A helical surface rich in charged and polar side chains poses a chemical problem: a binder must cover it while compensating for the water that those groups give up. The target here is a four helix bundle protein from Bacteria candidate phyla, and the binder is a nanobody.

Target sequence: MVYKRFEELPVWQDARRVVKDIYDLLSRNEKLRRDFSLSDQLKRASYSIMLNISEGFERDTNKEFAYFLNVAKGSAGEVRSILYIIEDNNHVPVSELTQVRYEIETVSTQLSNFRSFILKRGVSK

Starting nanobody: QVQLVESGGGSVQPGGSLRLSCVVSGYTISDYNNGWFRQVPGKGLEWVSGILIYYGGTYYADSVKGRFTISQDNAKNTVYLQMNSLKPEDTAMYYCAARGSGPQKDAGKTYWGKGTQVTVSS

A model of the two together, with the target as the first chain:
């Protein structure tokens, strides 16, 4: 028994930090906030990472957990794509995107590896 | 007090090889996600490669897979990037980076080196 609650998962904790850093990015950058549709989609994609990890963890089977981890990885890919839109439209200085890009690559890879671990060995809730 | 010092950059011809080193002081590298980034002139900072502490393994950007290898020597507190079959598009300033992860006290903080220049040209 490694984890009893989803709050204990390193990948959930790292996803939570991504969400916080996305919200901080929005708070610092008025041009990004004024693009309401993009900002809304960025927020939804970012916190969907956390929510899908949590939902998968609370499901009954490892197969279900793995499914939701893969959906969370899809949301991480969506965030990564939006960061390119932000860069190309000069909504945020490129230097401010570096940390969140690193974070999203890290979380995406952790999700993939954790999913593989779950499917091969199983992780108790 | 944390320092990351890159070395091993330089000029090479296409097809050549270089090995970058990042010597770390102020923390133990096995406790962090370690990685390499690069900045190509006229473009933003691009992630290149990393090593994960949770659920293990090395990972690479598609543009360098099969040519670059990240590794680390915990005894020397050093992270490496072996770069083979270098192309002109690999020309960039290369930075090592370390980031706390999961339940660590400094999770969310990223430490950066100063960079080392790699130039690939005829």
């Amino acid at each position: 028994m490694v984890y009893k609650r989803f709050e204990e998962l390193p990948v959930w904790q790292d996803a939570r930090r991504v969400v916080k850093d996305i919200y901080d990015l929005l708070s610092r950058n008025e041009k990004l906030r004024r693009d309401f549709s993009l900002s809304d989609q960025l927020k939804r994609a970012s916190y969907s990472i956390m929510l899908n990890i949590s939902e998968g963890f609370e499901r009954d089977t490892n197969k279900e957990f793995a499914y939701f981890l893969n959906v969370a990885k899809g949301s991480a890919g969506e965030v990564r794509s939006i960061l390119y839109i932000i860069e190309d439209n000069n909504h945020v200085p490129v230097s401010e995107l570096t940390q969140v890009r690193y974070e999203i690559e890290t979380v995406s890879t952790q999700l993939s590896n954790f999913r593989s671990f779950i499917l091969k060995r199983g992780v108790s809730k | 007090q944390v320092q990351l010092v890159e070395s091993g950059g330089g000029s090479v011809q296409p097809g050549g090889s270089l090995r970058l080193s990042c010597v770390v002081s102020g923390y133990t590298i096995s406790d962090y996600n370690n990685g390499w980034f690069r900045q190509v002139p006229g473009k933003g900072l691009e992630w290149v490669s990393g090593i994960l502490i949770y659920y293990g393994g090395t990972y690479y950007a598609d543009s360098v897979k099969g040519r670059f290898t990240i590794s680390q020597d915990n005894a020397k507190n050093t992270v490496y990037l072996q770069m083979n079959s270098l192309k002109p598009e690999d020309t960039a300033m290369y930075y090592c980076a370390a980031r706390g992860s999961g339940p660590q006290k400094d999770a969310g903080k990223t430490y950066w080196g100063k960079g080392t220049q790699v130039t690939v040209s005829s």

All structures and outcomes are computed, not measured. Each mutant is compared with the parent sequence, meaning the best design so far. Numbering is sequential along each chain and follows no antibody scheme.

The binder's Y59, in CDR2, hydrogen-bonds to target T106 and rests against T109. What is the consequence of Y59M for target engagement?

Prediction: Probably much stronger engagement. Methionine gives up the hydrogen bond but lies along target Y102, E105, T106 and T109, suggesting that a flexible, nonpolar chain fits this helix better than a ring. Y59M is carried forward.

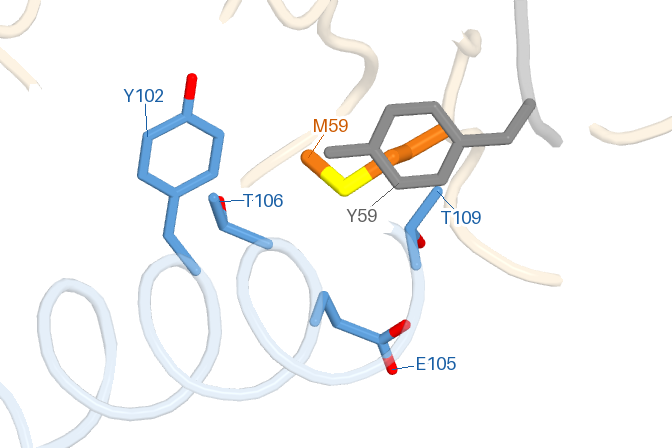
Y59M beside target Y102, E105, T106 and T109, with the old side chain gray, the new one orange and target residues blue. The close-ups each come from a single predicted structure, whose polar contacts are dashed; the text counts only contacts that most of the models share.

In CDR3, the binder's P103 leans on target Q13. How does the P103N mutant fare compared with the parent sequence?

Prediction: It fares worse. A backbone hydrogen bond to Q13 appears, but binder R99 loses its salt bridge to target D21, and binder A107 leaves target R17. The loop may have shifted.

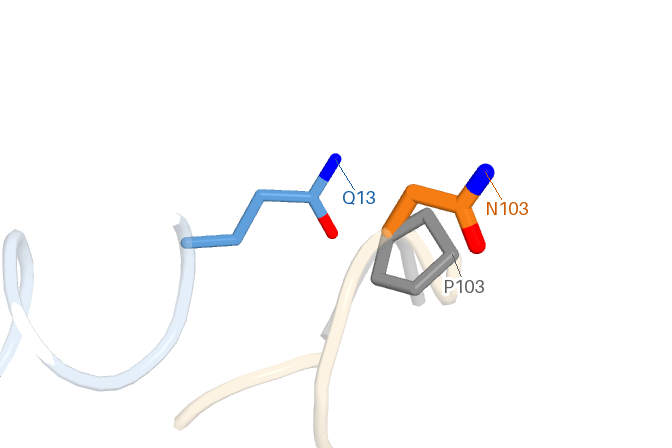
P103N beside target Q13.

The binder's Y55, in CDR2, sits against target V11, Q110, N113 and F114, with a backbone hydrogen bond to N113. Does Y55N improve binding?

Prediction: No, predicted binding is much worse. No reliable placement emerges, plausibly because asparagine is too small to span the surface that the ring covers.

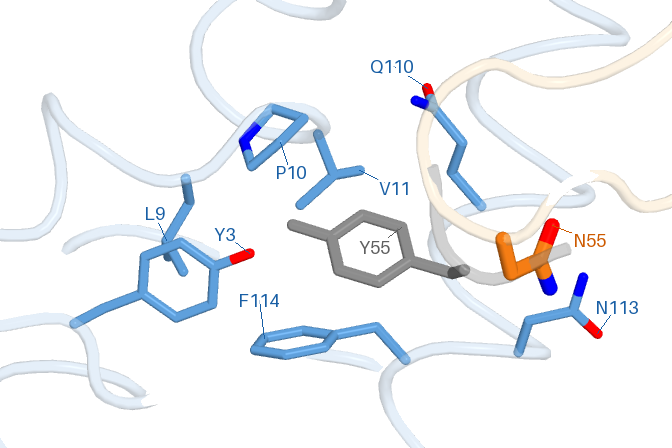
Y55N among target residues including V11, Q110, N113 and F114.

The backbone of binder G102, in CDR3, hydrogen-bonds to target D14 and R17. Does G102Y do anything to binding at all?

Prediction: Yes, it greatly weakens modelled binding. The complex becomes uncertain, and a bulky ring may prevent the backbone's close approach.

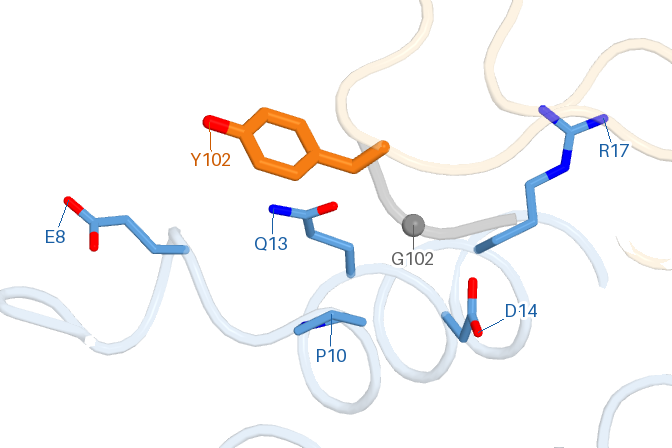
G102Y near target P10, Q13, D14 and R17.

In CDR1, binder N33 only grazes target Y102 and T106. Predict the consequence of N33F: how does engagement change?

Prediction: Probably much weaker engagement. The nanobody cannot be placed with confidence, perhaps because the gap is too tight or too polar for phenylalanine.

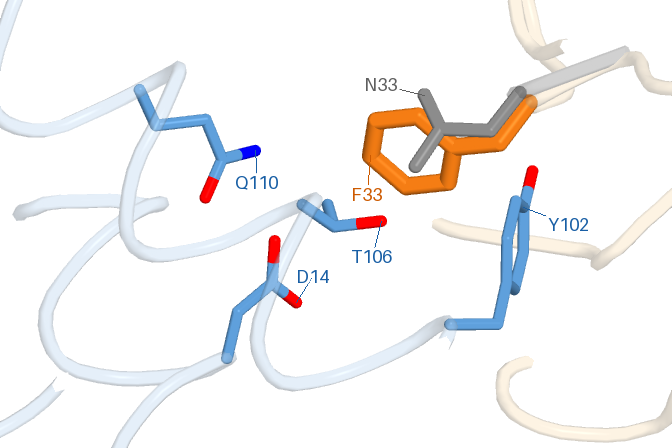
N33F overlaid on the parent's pose, near target D14, Y102, T106 and Q110.

The binder's R99, in CDR3, forms salt bridges with target D21 and E103 and lies against Y102 and E103. How does R99S compare with the parent sequence?

Prediction: It fares worse. Serine only brushes Y102, and the loss of both charge and reach toward these acidic residues is the likely cost.

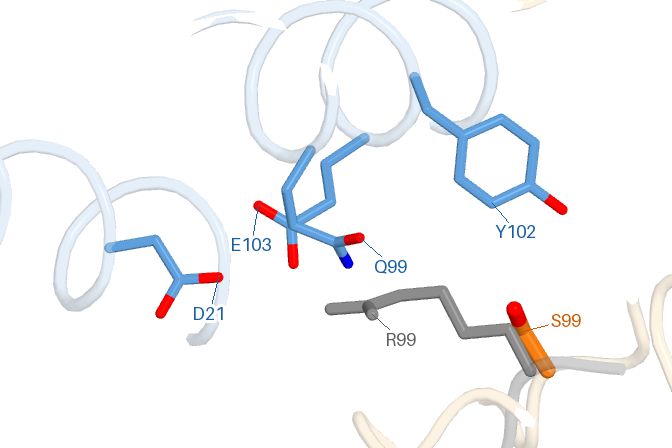
R99S with target D21, Q99, Y102 and E103.

G102H also replaces the binder glycine whose backbone meets target D14 and R17. Does this substitution improve binding?

Prediction: No, computed binding is far worse, with no dependable pose. As with tyrosine, the ring may crowd the site or disfavor a turn that glycine allows.

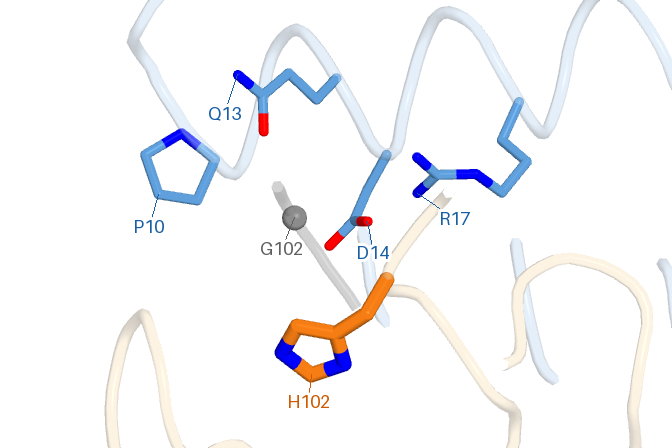
G102H overlaid on the parent's pose, near target P10, Q13, D14 and R17.

The binder's Y54, in CDR2, rests on target P10. Does Y54I affect binding at all?

Prediction: Yes, it is expected to weaken binding sharply. The arrangement of the complex is unresolved, but a branched chain may cover proline less well than a flat ring does.

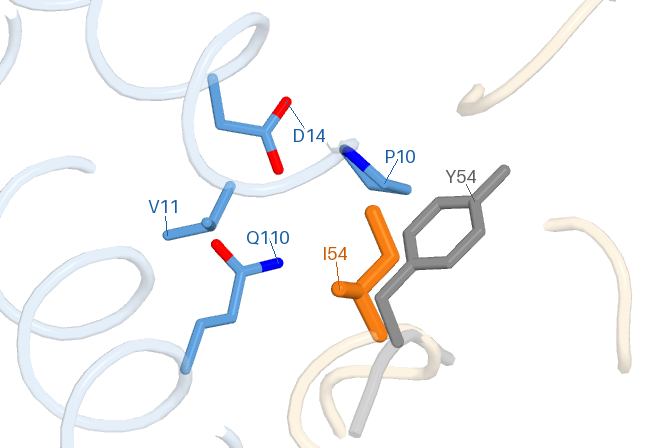
Y54I overlaid on the parent's pose, near target P10, V11, D14 and Q110.

Binder L52, also in CDR2, nestles against target T106 and T109. What does L52Q mean for engagement?

Prediction: Probably much weaker engagement. Glutamine keeps only the T109 contact. Threonines offer methyl groups as well as hydroxyls, and leucine presumably suits them better than an amide does.

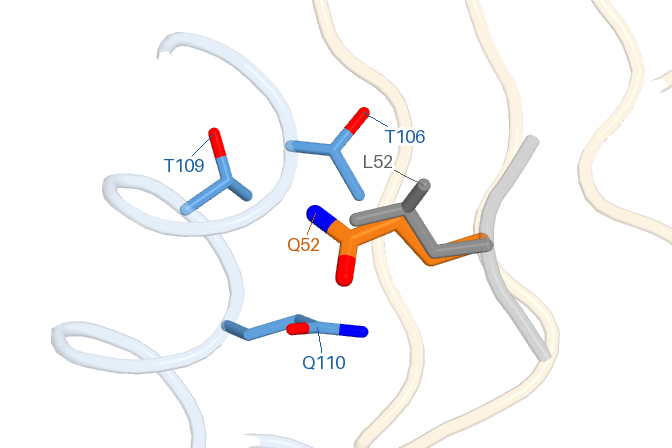
L52Q with target T106, T109 and Q110.

The binder's Q104, in CDR3, makes no lasting contact with the target. How does Q104G fare against the parent sequence?

Prediction: It fares worse. Glycine makes no steady contact either, so direct interactions do not explain this. Binder A107 loses target R17, possibly reflecting a looser loop.

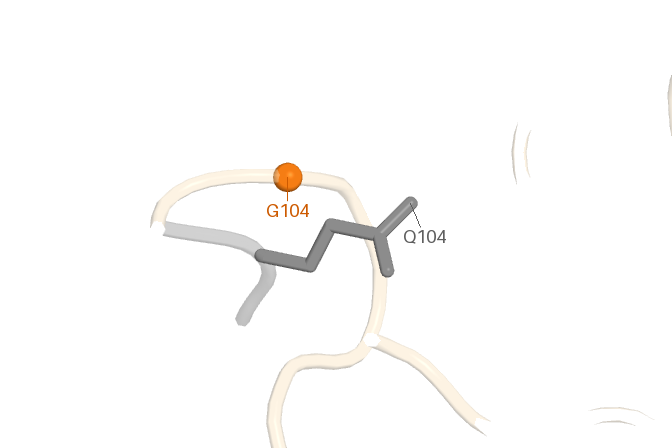
Q104G, with no target residue close enough to draw.

P103L replaces the binder proline that touches target Q13. Does it improve binding?

Prediction: No, it is predicted to be roughly neutral. Leucine keeps Q13 and reaches target E8, while binder Y55 loses its backbone hydrogen bond to target N113. These changes may cancel, and the parent sequence keeps proline.

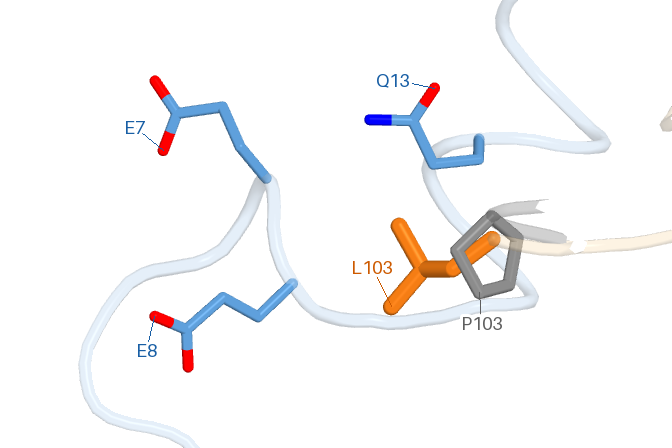
P103L near target E7, E8 and Q13.

Binder M59 stretches across target Y102, E105, T106 and T109. Does M59H do anything to binding?

Prediction: Yes, it greatly weakens predicted binding. Histidine retains only T109, and binder Y55 trades its packing against target V11 and Q110 for a hydrogen bond to Y3. Like the original tyrosine, this ring seems less able to follow the helix.

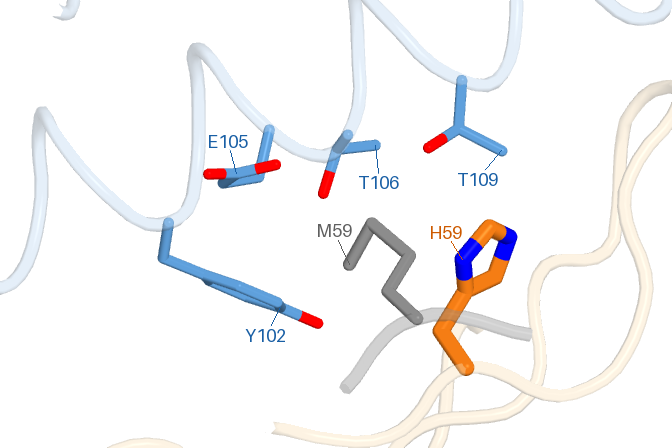
M59H with target Y102, E105, T106 and T109.

In CDR3, binder A107 sits against target R17. What consequence does A107L have for engagement?

Prediction: Probably much weaker engagement. No convincing complex forms, which suggests little room for a larger side chain beside the arginine.

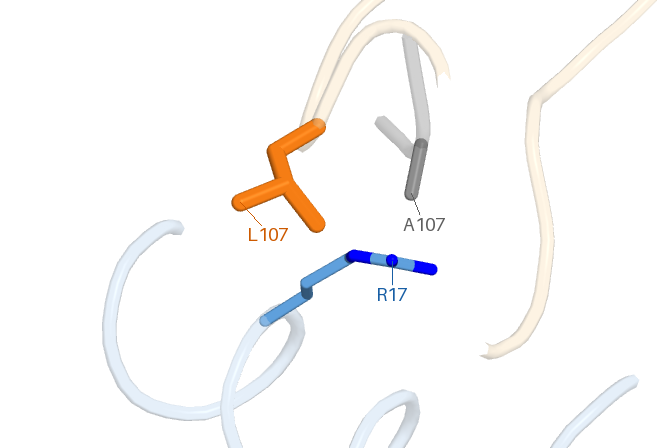
A107L beside target R17.

L52S shortens the binder side chain that covers target T106 and T109. How does this mutant compare with the parent sequence?

Prediction: It fares far worse. Serine hydrogen-bonds to target Q110, and binder N33 gains a backbone hydrogen bond to target Y102, but binder M59 loses Y102. As with glutamine, polarity appears a poor replacement for leucine's packing.

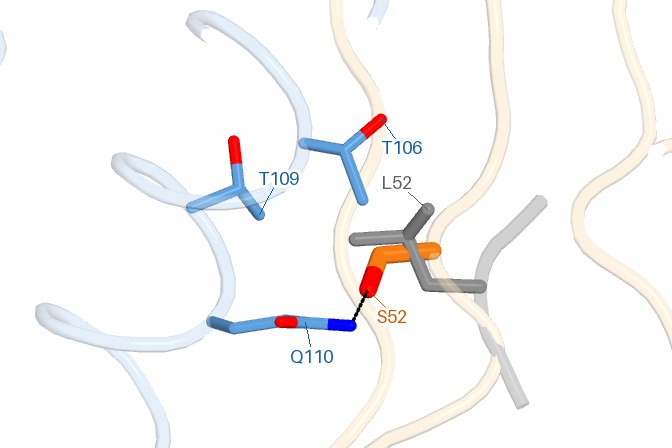
L52S with target T106, T109 and Q110.

Y54H changes the binder ring that lies on target P10. Does it improve binding?

Prediction: Yes, modelled binding improves. Histidine stays on P10, and binder W47 gains target R101, although binder Y55 loses its backbone bond to target N113 and binder M59 loses target T109. Given the isoleucine result, a flat ring seems useful, but the contacts do not clearly explain histidine's advantage. Y54H joins Y59M in the parent sequence.

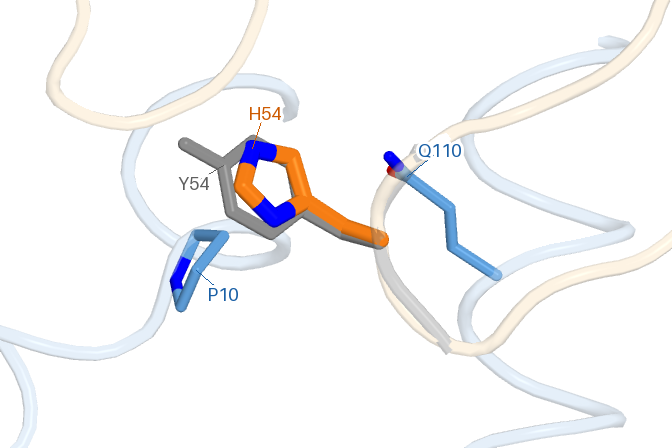
Y54H near target P10 and Q110.

In this parent sequence, binder P103 rests against target P10. Does P103I have any effect on binding?

Prediction: Yes, computed binding is much weaker. Isoleucine contacts target Q13 instead, adding a backbone hydrogen bond, and binder A107 loses target R17. Asparagine produces the same bond and the same loss, whereas leucine produces neither, so loop geometry may matter more than hydrophobicity.

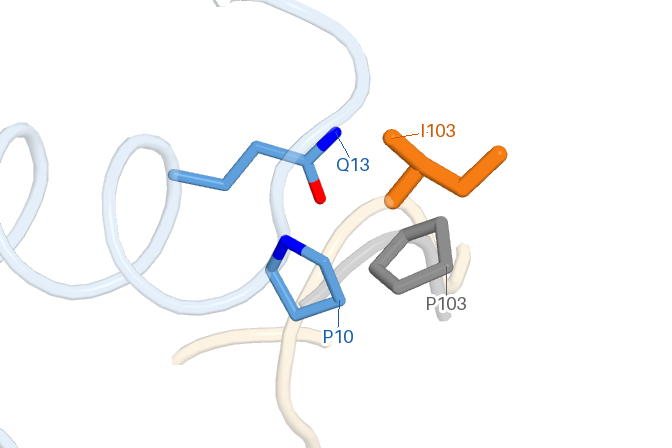
P103I near target P10 and Q13.

A107Y puts a ring where the binder's alanine meets target R17. What follows for engagement?

Prediction: Probably much weaker engagement. Tyrosine still touches R17 and hydrogen-bonds to the target backbone at Q13 and R17. However, binder G102 loses its bond to R17, binder P103 leaves target P10, and binder R99 comes near the like-charged R17. As with leucine, extra bulk probably disturbs the loop's fit.

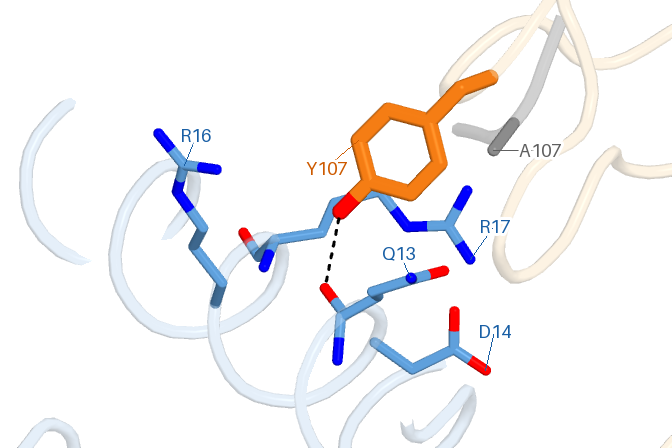
A107Y with target Q13, D14, R16 and R17.

The best design overall is Y59M/Y54H. It is predicted to bind far better than the starting nanobody, with moderate confidence in its modelled interface.

Final sequence: QVQLVESGGGSVQPGGSLRLSCVVSGYTISDYNNGWFRQVPGKGLEWVSGILIHYGGTMYADSVKGRFTISQDNAKNTVYLQMNSLKPEDTAMYYCAARGSGPQKDAGKTYWGKGTQVTVSS

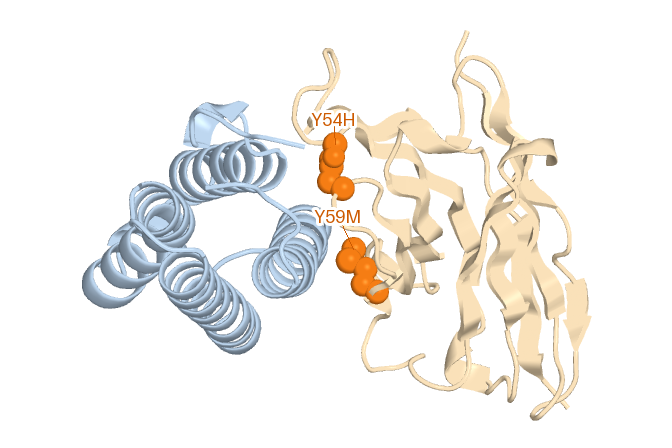
The final complex, with the target pale blue, the binder pale orange and the side chains of Y59M/Y54H as orange spheres.

For this target, the predictions favor nonpolar, nonaromatic side chains at binder positions 52 and 59: leucine and methionine, lying along the target helix from Y102 to T109. Framework residues F37, L45 and W47 also meet that helix, though they are untested. CDR2 does best with a flat ring at 54, preferably histidine, on target P10, and with tyrosine at 55 reaching target V11, N113 and F114.

In CDR3, the predictions favor arginine at 99 facing target E103, glycine at 102 for backbone bonds to target D14 and R17, and a small alanine at 107 against R17. Binder position 103 accepts proline or, in the background tested, leucine, and 104 does better as glutamine than as glycine. They argue against bulk at binder positions 33, 102 and 107, polar replacements at 52, rings at 59, and new hydrogen bonds that come at the expense of existing packing.